Q: An arginine on a helix of the target, a putative alpha/beta superfamily hydrolase or acyltransferase from Paenibacillaceae, faces a 66-residue minibinder.

The target is: MSEPISIAASRIRAASGAELAYLTYGRKRREADPAVVLLHGFCGSSAYWEETLPHLEGSGLYIVPDLRGHGLSEAPAGTVYAMEEFADDLLRLLDALGEREAIVLGHSLGGYITLAFAGKHPDRLRGFGLVHSTPLPDTEEAKAGRDKTAKRLLAEGAAPFVNELAPKLFAAENRERMPDKVARTAAIGLGVSPAGAAATALGMKARPDRSGVVRSASVPVLLVAGEGDAVVAPERTFIDAEGPNVRRVLLAGCGHMSMMEAPAKLAEAIAGFTEWVISGQA

The starting binder is: MREISVEADIYEAPFYGKVLLRFWIVYPDGRRKRFPRQKLVKDREEADRLIEYFRENPEKLPEYLR

This is the structural model for those sequences.
Amino acid sequence: MSEPISIAASRIRAASGAELAYLTYGRKRREADPAVVLLHGFCGSSAYWEETLPHLEGSGLYIVPDLRGHGLSEAPAGTVYAMEEFADDLLRLLDALGEREAIVLGHSLGGYITLAFAGKHPDRLRGFGLVHSTPLPDTEEAKAGRDKTAKRLLAEGAAPFVNELAPKLFAAENRERMPDKVARTAAIGLGVSPAGAAATALGMKARPDRSGVVRSASVPVLLVAGEGDAVVAPERTFIDAEGPNVRRVLLAGCGHMSMMEAPAKLAEAIAGFTEWVISGQA
Amino acid sequence: MREISVEADIYEAPFYGKVLLRFWIVYPDGRRKRFPRQKLVKDREEADRLIEYFRENPEKLPEYLR
Repeated sequence: MSEPISIAASRIRAASGAELAYLTYGRKRREADPAVVLLHGFCGSSAYWEETLPHLEGSGLYIVPDLRGHGLSEAPAGTVYAMEEFADDLLRLLDALGEREAIVLGHSLGGYITLAFAGKHPDRLRGFGLVHSTPLPDTEEAKAGRDKTAKRLLAEGAAPFVNELAPKLFAAENRERMPDKVARTAAIGLGVSPAGAAATALGMKARPDRSGVVRSASVPVLLVAGEGDAVVAPERTFIDAEGPNVRRVLLAGCGHMSMMEAPAKLAEAIAGFTEWVISGQA
Repeated sequence: MREISVEADIYEAPFYGKVLLRFWIVYPDGRRKRFPRQKLVKDREEADRLIEYFRENPEKLPEYLR
């Protein structure tokens, strides 16, 4: 078995006692600038961002963790990881790094965590965003799917699940155009703890509707959707949210994995949002 | 003169019926250079041939991965 694919280089110990891995990339233009956290999705790792980060050079300091049970991070005990527990991990990471306020951007699962964090610790945010994610809860069908996913992970390990999942994350045309990136996505998923991933799936199942967090936000909010995303349709990301503090970005030619499908375009959206937050707010 | 070495990880890619190769170089001082790009190849037999080729020709690996 190969080592988990990750770009994390540093460790901290979470309140649970689990060791969590992360990368810091770049540097702040000014000391008072917030760092930017990039949270990967289900069965991912910090390596999701590997091709995107070079396009962010010069735009700030990025903190890129492996979530609990993923990549090089440990999987603490428990049969369900609530989104709030991931948010507590993030709080501990920010405290350990001396980051009183941050911009937090979450991909898919990472978006669910971002909203849990925003609801629980709004004073720690200068801005936040959803990247191919949704503030809406699972439908009843999706909840049943989480139960099946958890059972399958516990019974069969990660490989059958991640090999089925990875192609579905890309826009249909990109499955043929970038097969190496589809394969890489599956390979990253092999590093997940099966028990940790099962607990994560059940945490996703249990999350409440957090559309109110987006609609009531007083800080800048970034909503990024992929035009060909078959996992999270753009309307479920955007939820018709409007206002001077909300930016919506629709990426043509992308599905659920724009950090791989169009890393430069996603980086442009992230860097532009970061600059908007830093330069003063809407 | 000490030589650099080429290492690779091999992953199954069942959706494509292929194998994914991830290469890296280990320098004599122990430093490692990982390449961000990976390559899908036909099967395990081809992967093994490519690994052996680049162990013998490490200077050609960056172009192959371009």

How do they meet?

A: All structures and binding outcomes here are computed, not measured. That arginine, R184, lies against binder L20 and Q38. Binder Y11 covers target S2, I5 and A187, while the binder's P14–Y16 loop reaches N163, P167, R175, P179 and V182. Each design modifies the best so far, called the parent.

Q: Would F35→L with Q38→E likely compromise the binder's hold?

A: Unlikely; the predicted hold tightens greatly. Loop residue E38 keeps the glutamine's contact with target R184 and adds a salt bridge, while neither F35 nor L35 touches the target steadily. Charge pairing plausibly helps, but the replacements come together and the binder shifts position. This design becomes the parent.

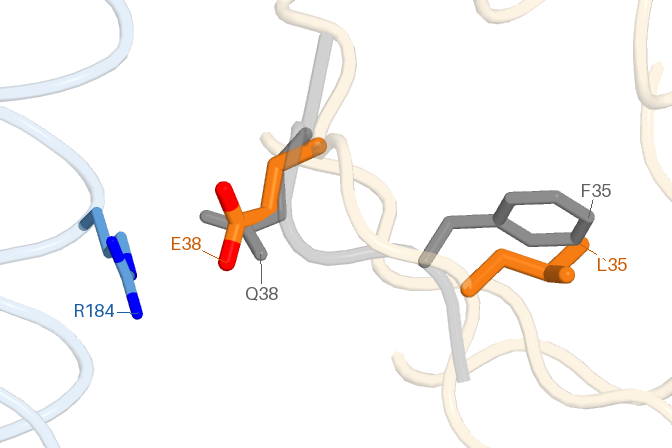
Q38→E and F35→L near target R184, with old side chains gray, new ones orange and target residues blue. Throughout, dashed lines are the polar contacts of just the one model drawn; only those that persist from model to model count as bonds in the text.

Q: Does the design with Y11→Q and R34→E gain or lose affinity?

A: It loses much of its predicted affinity, and the parent stays. On the first strand, Y11 rests against target S2, I5, A187 and L190, a largely nonpolar patch that glutamine may cover poorly. Binder R34, though close to the like-charged R184, pairs with target E50, which glutamate could repel. No reliable bound arrangement emerges, so both explanations are inferences.

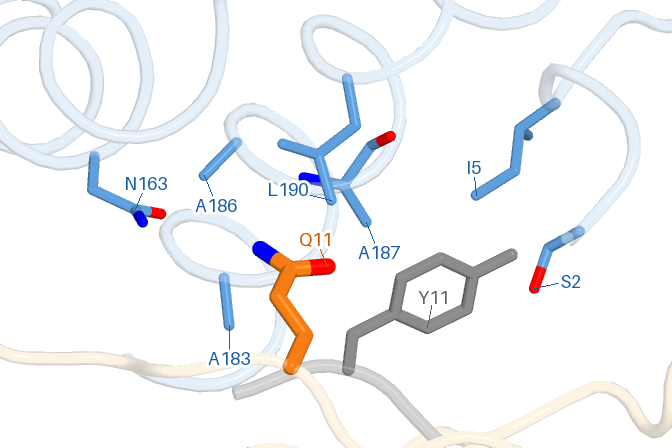
Y11→Q among target residues including S2, I5, A187 and L190.

Q: Do D9→T and Y11→L leave the target bound more firmly than the parent does?

A: No, far less firmly in the prediction, so neither is kept. Binder D9 only grazes target S2, which puts more suspicion on losing Y11. Leucine is nonpolar but may lack the ring's reach across the patch, although its effect is not isolated.

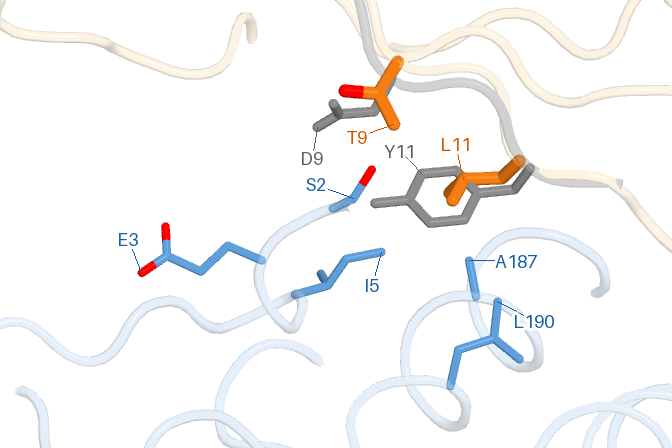
Y11→L and D9→T overlaid on the parent's pose, near target S2, E3, I5, A187 and L190.

Q: What is the binding consequence of E12→D, R22→L and E38→S?

A: Improvement, as predicted. Binder position 12 still brushes target N163. On the second strand, L22 takes over the arginine's contact with target I5, plausibly a better nonpolar match. S38 gives up the salt bridge and only skims target D180 and R184, while binder P36 gains contact with E50. That bridge is therefore dispensable in this combination, and all three replacements carry forward.

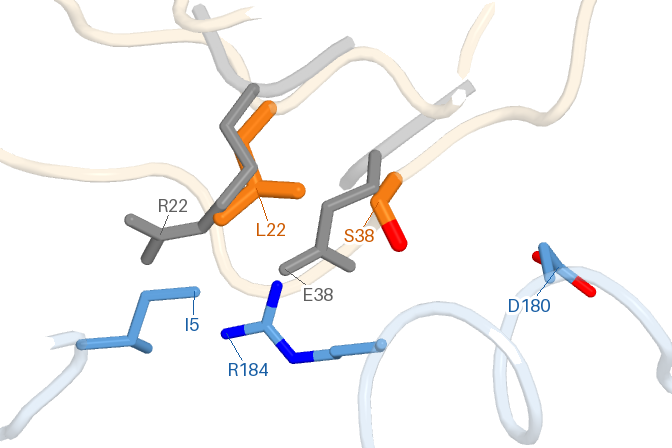
R22→L and E38→S beside target I5, D180 and R184.

Q: Which direction does affinity move with L20→R and P36→L?

A: Sharply downward in the prediction, leaving the parent in place. L20, on the second strand, lies against target D180, A183 and R184, and loop residue P36 against E50. Arginine would bring positive charge beside R184, and removing proline may loosen the loop; either could contribute.

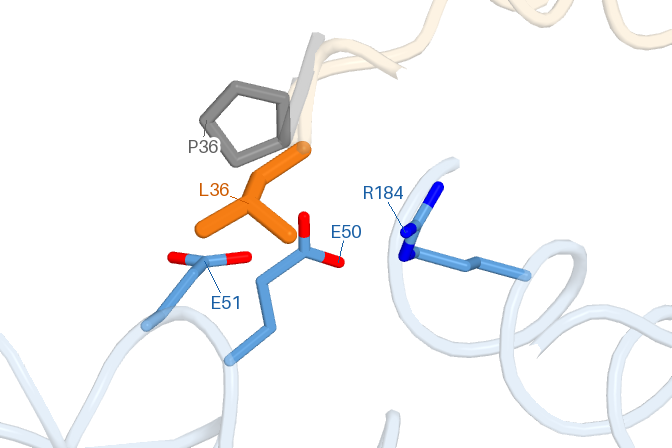
P36→L overlaid on the parent's pose, near target E50, E51 and R184.

Q: Do F15→P, Y27→D and L40→I rate as positive, negative or null for affinity?

A: Strongly negative by prediction, so they are dropped. The parent's F15 leans on target P167, and L40, on the fourth strand, meets P179, D180 and A183. Proline removes the aromatic ring, and isoleucine branches closer to the backbone, so either might spoil the fit. Binder Y27 has no stable target contact to explain any effect.

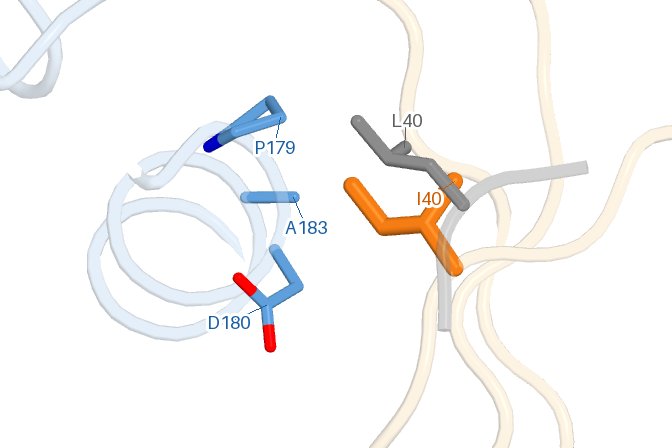
L40→I beside target P179, D180 and A183.

Q: Would Y16→D, R37→Q and L40→M likely compromise the hold?

A: Yes, the modelled hold weakens severely, and the parent stands. Y16 hydrogen-bonds to the backbone of target R175 and rests on P179 and V182, a span that short, charged aspartate probably cannot cover. Binder R37 scarcely reaches target E51, while methionine puts a more flexible chain in L40's place. The blame cannot be apportioned.

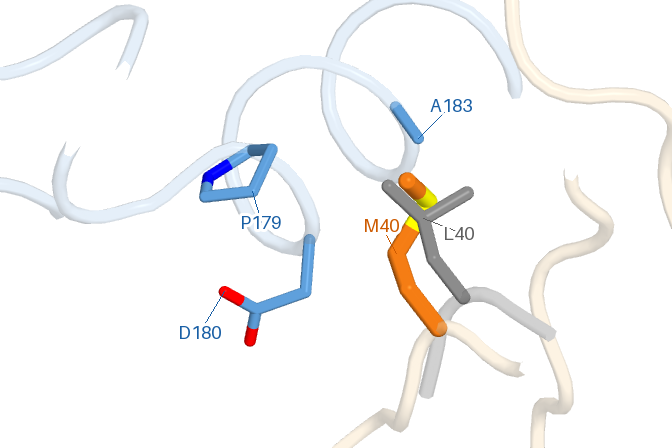
L40→M beside target P179, D180 and A183.

Q: Does L22→I alone gain or lose affinity?

A: It gains predicted affinity and becomes the parent. Where leucine touches target I5, isoleucine lies against R184, which also gains hydrogen bonds from binder S38 and the backbone of L35. Isoleucine suits strands, and its shape may help the neighbouring binder loop settle around that arginine.

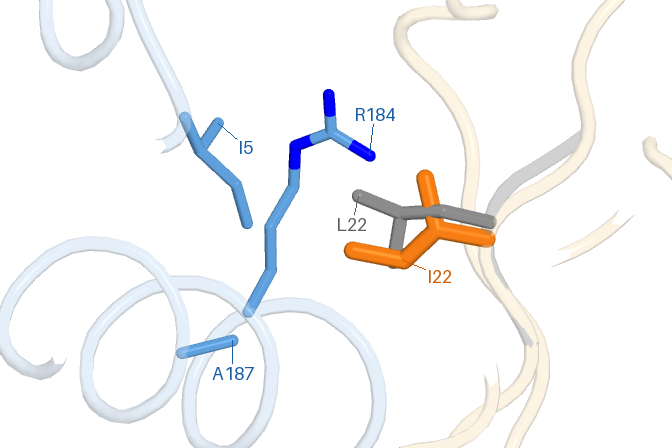
L22→I near target I5, R184 and A187.

Q: Does A13→G leave the target bound more firmly?

A: No, the computed binding is far weaker, so alanine stays. Binder A13 makes only glancing contact with target A183, too little to explain the loss. Glycine's flexibility may unsettle the first strand just before the P14–Y16 loop.

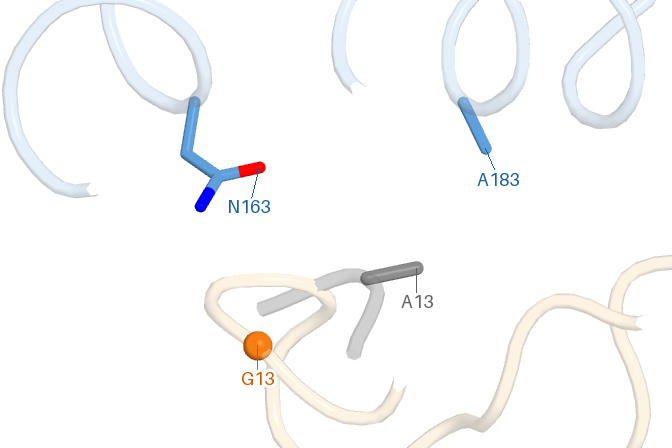
A13→G overlaid on the parent's pose, near target N163 and A183.

Q: What verdict describes binding with F15→I and I22→R?

A: Decline, predicted to be large, and neither is retained. Isoleucine removes the flat ring lying on target P167, while arginine puts a positive charge where I22 meets target R184. The starting binder does accommodate R22, however, so any penalty from it may depend on its surroundings.

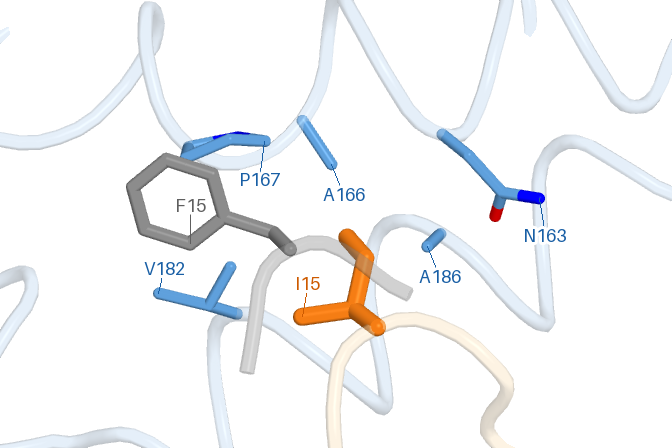
F15→I near target N163, A166, P167, V182 and A186.

Q: Which way does affinity move with I22→R, R34→L and S38→Y?

A: Predicted affinity falls steeply, and the parent is unchanged. Its R34, on the third strand, now lies along target I5 and hydrogen-bonds to the backbone of S6, a bond leucine's side chain cannot make. The other replacements put larger groups where I22 and S38 engage target R184, possibly crowding it.

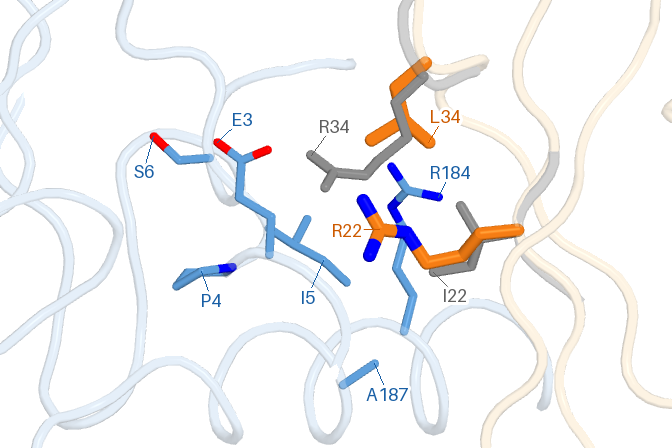
R34→L and I22→R overlaid on the parent's pose, near target residues including I5, S6 and R184.

Q: Is L20→R by itself positive, negative or null?

A: Negative, with a large expected loss, so leucine remains. L20 sits against target A183 and R184, and this replacement alone leaves no dependable bound arrangement. A long, positive side chain probably suits neither the alanine's nonpolar surface nor the arginine's charge.

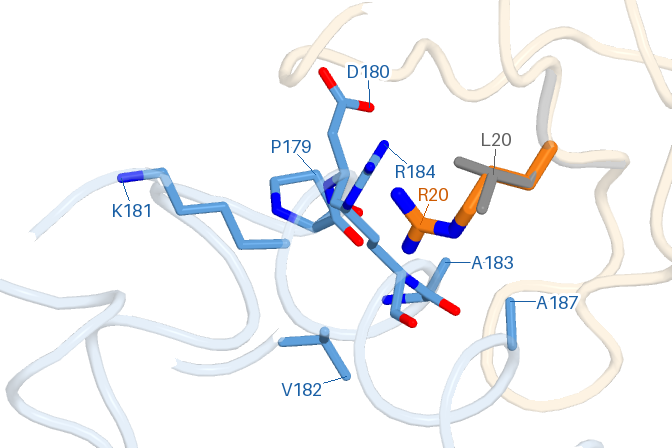
L20→R overlaid on the parent's pose, near target residues including D180, A183 and R184.

Q: Would Y11→E, R34→I and L40→Y likely compromise the hold?

A: Yes, the predicted hold is much weaker, and none carries forward. Glutamate puts charge on Y11's largely nonpolar patch, and isoleucine cannot reproduce R34's bond to target S6. Tyrosine may be too bulky where L40 fits against target P179, D180 and A183 and makes a backbone hydrogen bond to D180. Any of these could matter.

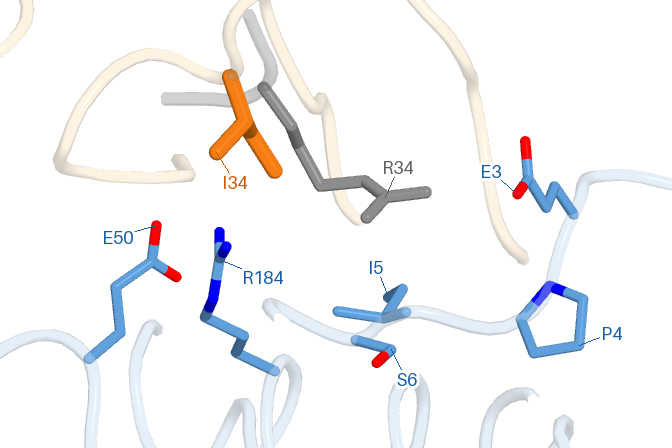
R34→I overlaid on the parent's pose, near target residues including I5, S6 and E50.

Q: Does the L20→K design gain or lose affinity?

A: It loses heavily in the prediction and is set aside. Lysine is slimmer than arginine yet also fails to substitute for leucine against target A183 and R184, suggesting that positive charge, the loss of leucine's branched shape, or both are costly.

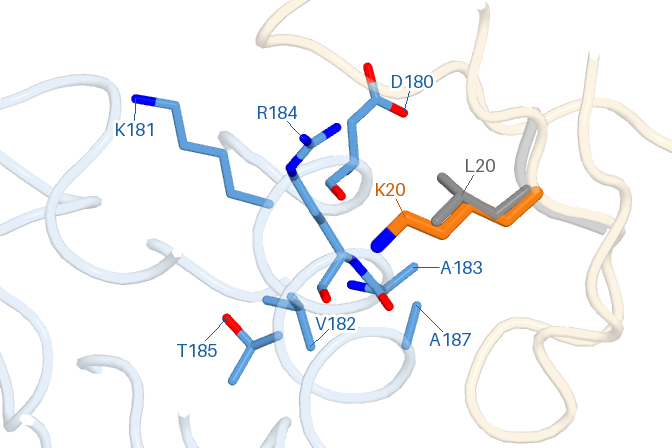
L20→K overlaid on the parent's pose, near target residues including A183, R184 and A187.

Q: Is the target bound more firmly with P14→E, F15→P and I22→F?

A: No, much less firmly as modelled, so the parent stays. Binder P14 and F15 rest on target N163 and P167, and moving the proline along could reshape their loop. Phenylalanine may also overfill I22's place beside target R184. These effects cannot be separated.

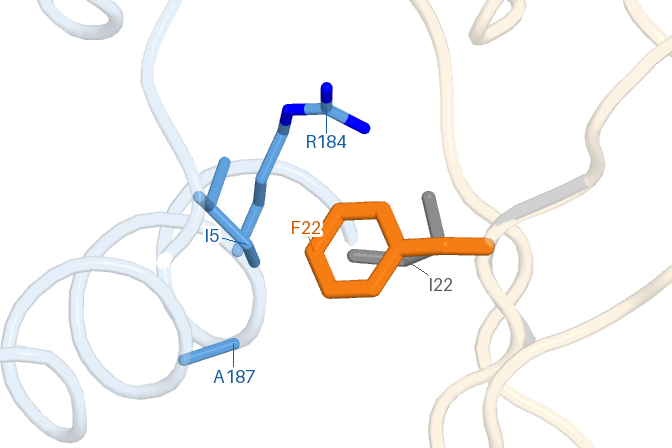
I22→F overlaid on the parent's pose, near target I5, R184 and A187.

Q: What follows for binding from P14→Q and L20→W?

A: Decline, a steep one by prediction, and both are discarded. Glutamine removes the rigid proline beside target N163, while tryptophan may be too large for leucine's place against A183 and R184. Size may thus matter at position 20, though this pair cannot establish that.

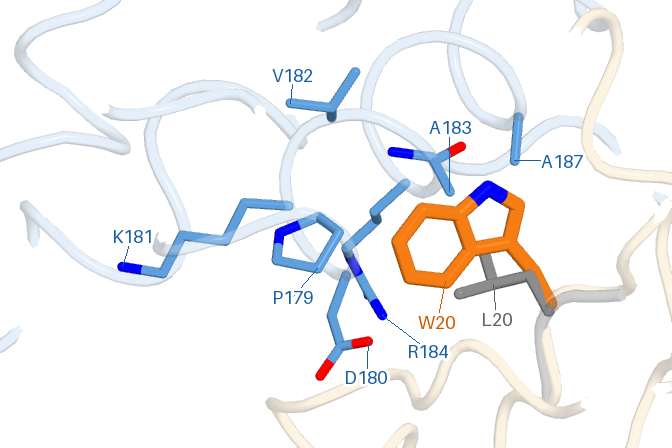
L20→W overlaid on the parent's pose, near target residues including D180, A183 and R184.

Q: Which design is best overall?

A: The one carrying E12→D, R22→I, F35→L and Q38→S relative to the start. Its predicted binding is far better, and its interface is modelled with confidence.

Its sequence is: MREISVEADIYDAPFYGKVLLIFWIVYPDGRRKRLPRSKLVKDREEADRLIEYFRENPEKLPEYLR

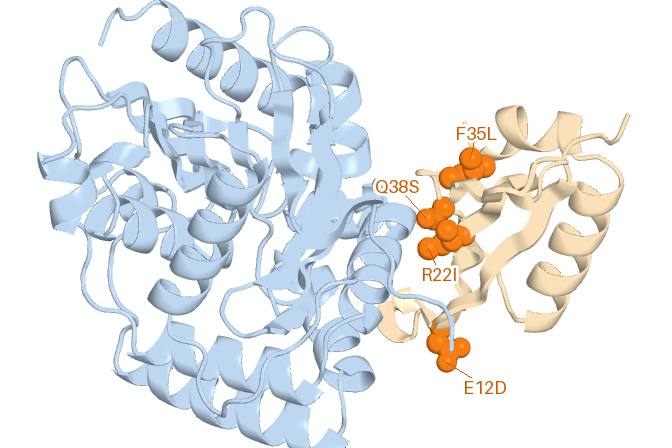
The whole final complex, with the target pale blue, the binder pale orange and side chains that differ from the start as orange spheres.

Q: What does this target want from a binder?

A: The predictions favor surrounding target R184 with medium-sized nonpolar side chains, L20 and I22, plus hydrogen bonds from S38 and the L35 backbone. They favor keeping aromatic Y11 on target I5, A187 and L190, F15 on P167, and Y16 by R175, P179 and V182, with L40 against P179, D180 and A183. Binder P14 and P36 meet target N163 and E50, while binder R34 bonds to the S6 backbone and R37 pairs with E51.

The clearest things to avoid are arginine or lysine at binder position 20 and glycine at 13, each unfavorable alone. Removing those aromatic rings or adding bulk at 20, 22, 38 or 40 also looks unfavorable, but that evidence comes from combined replacements.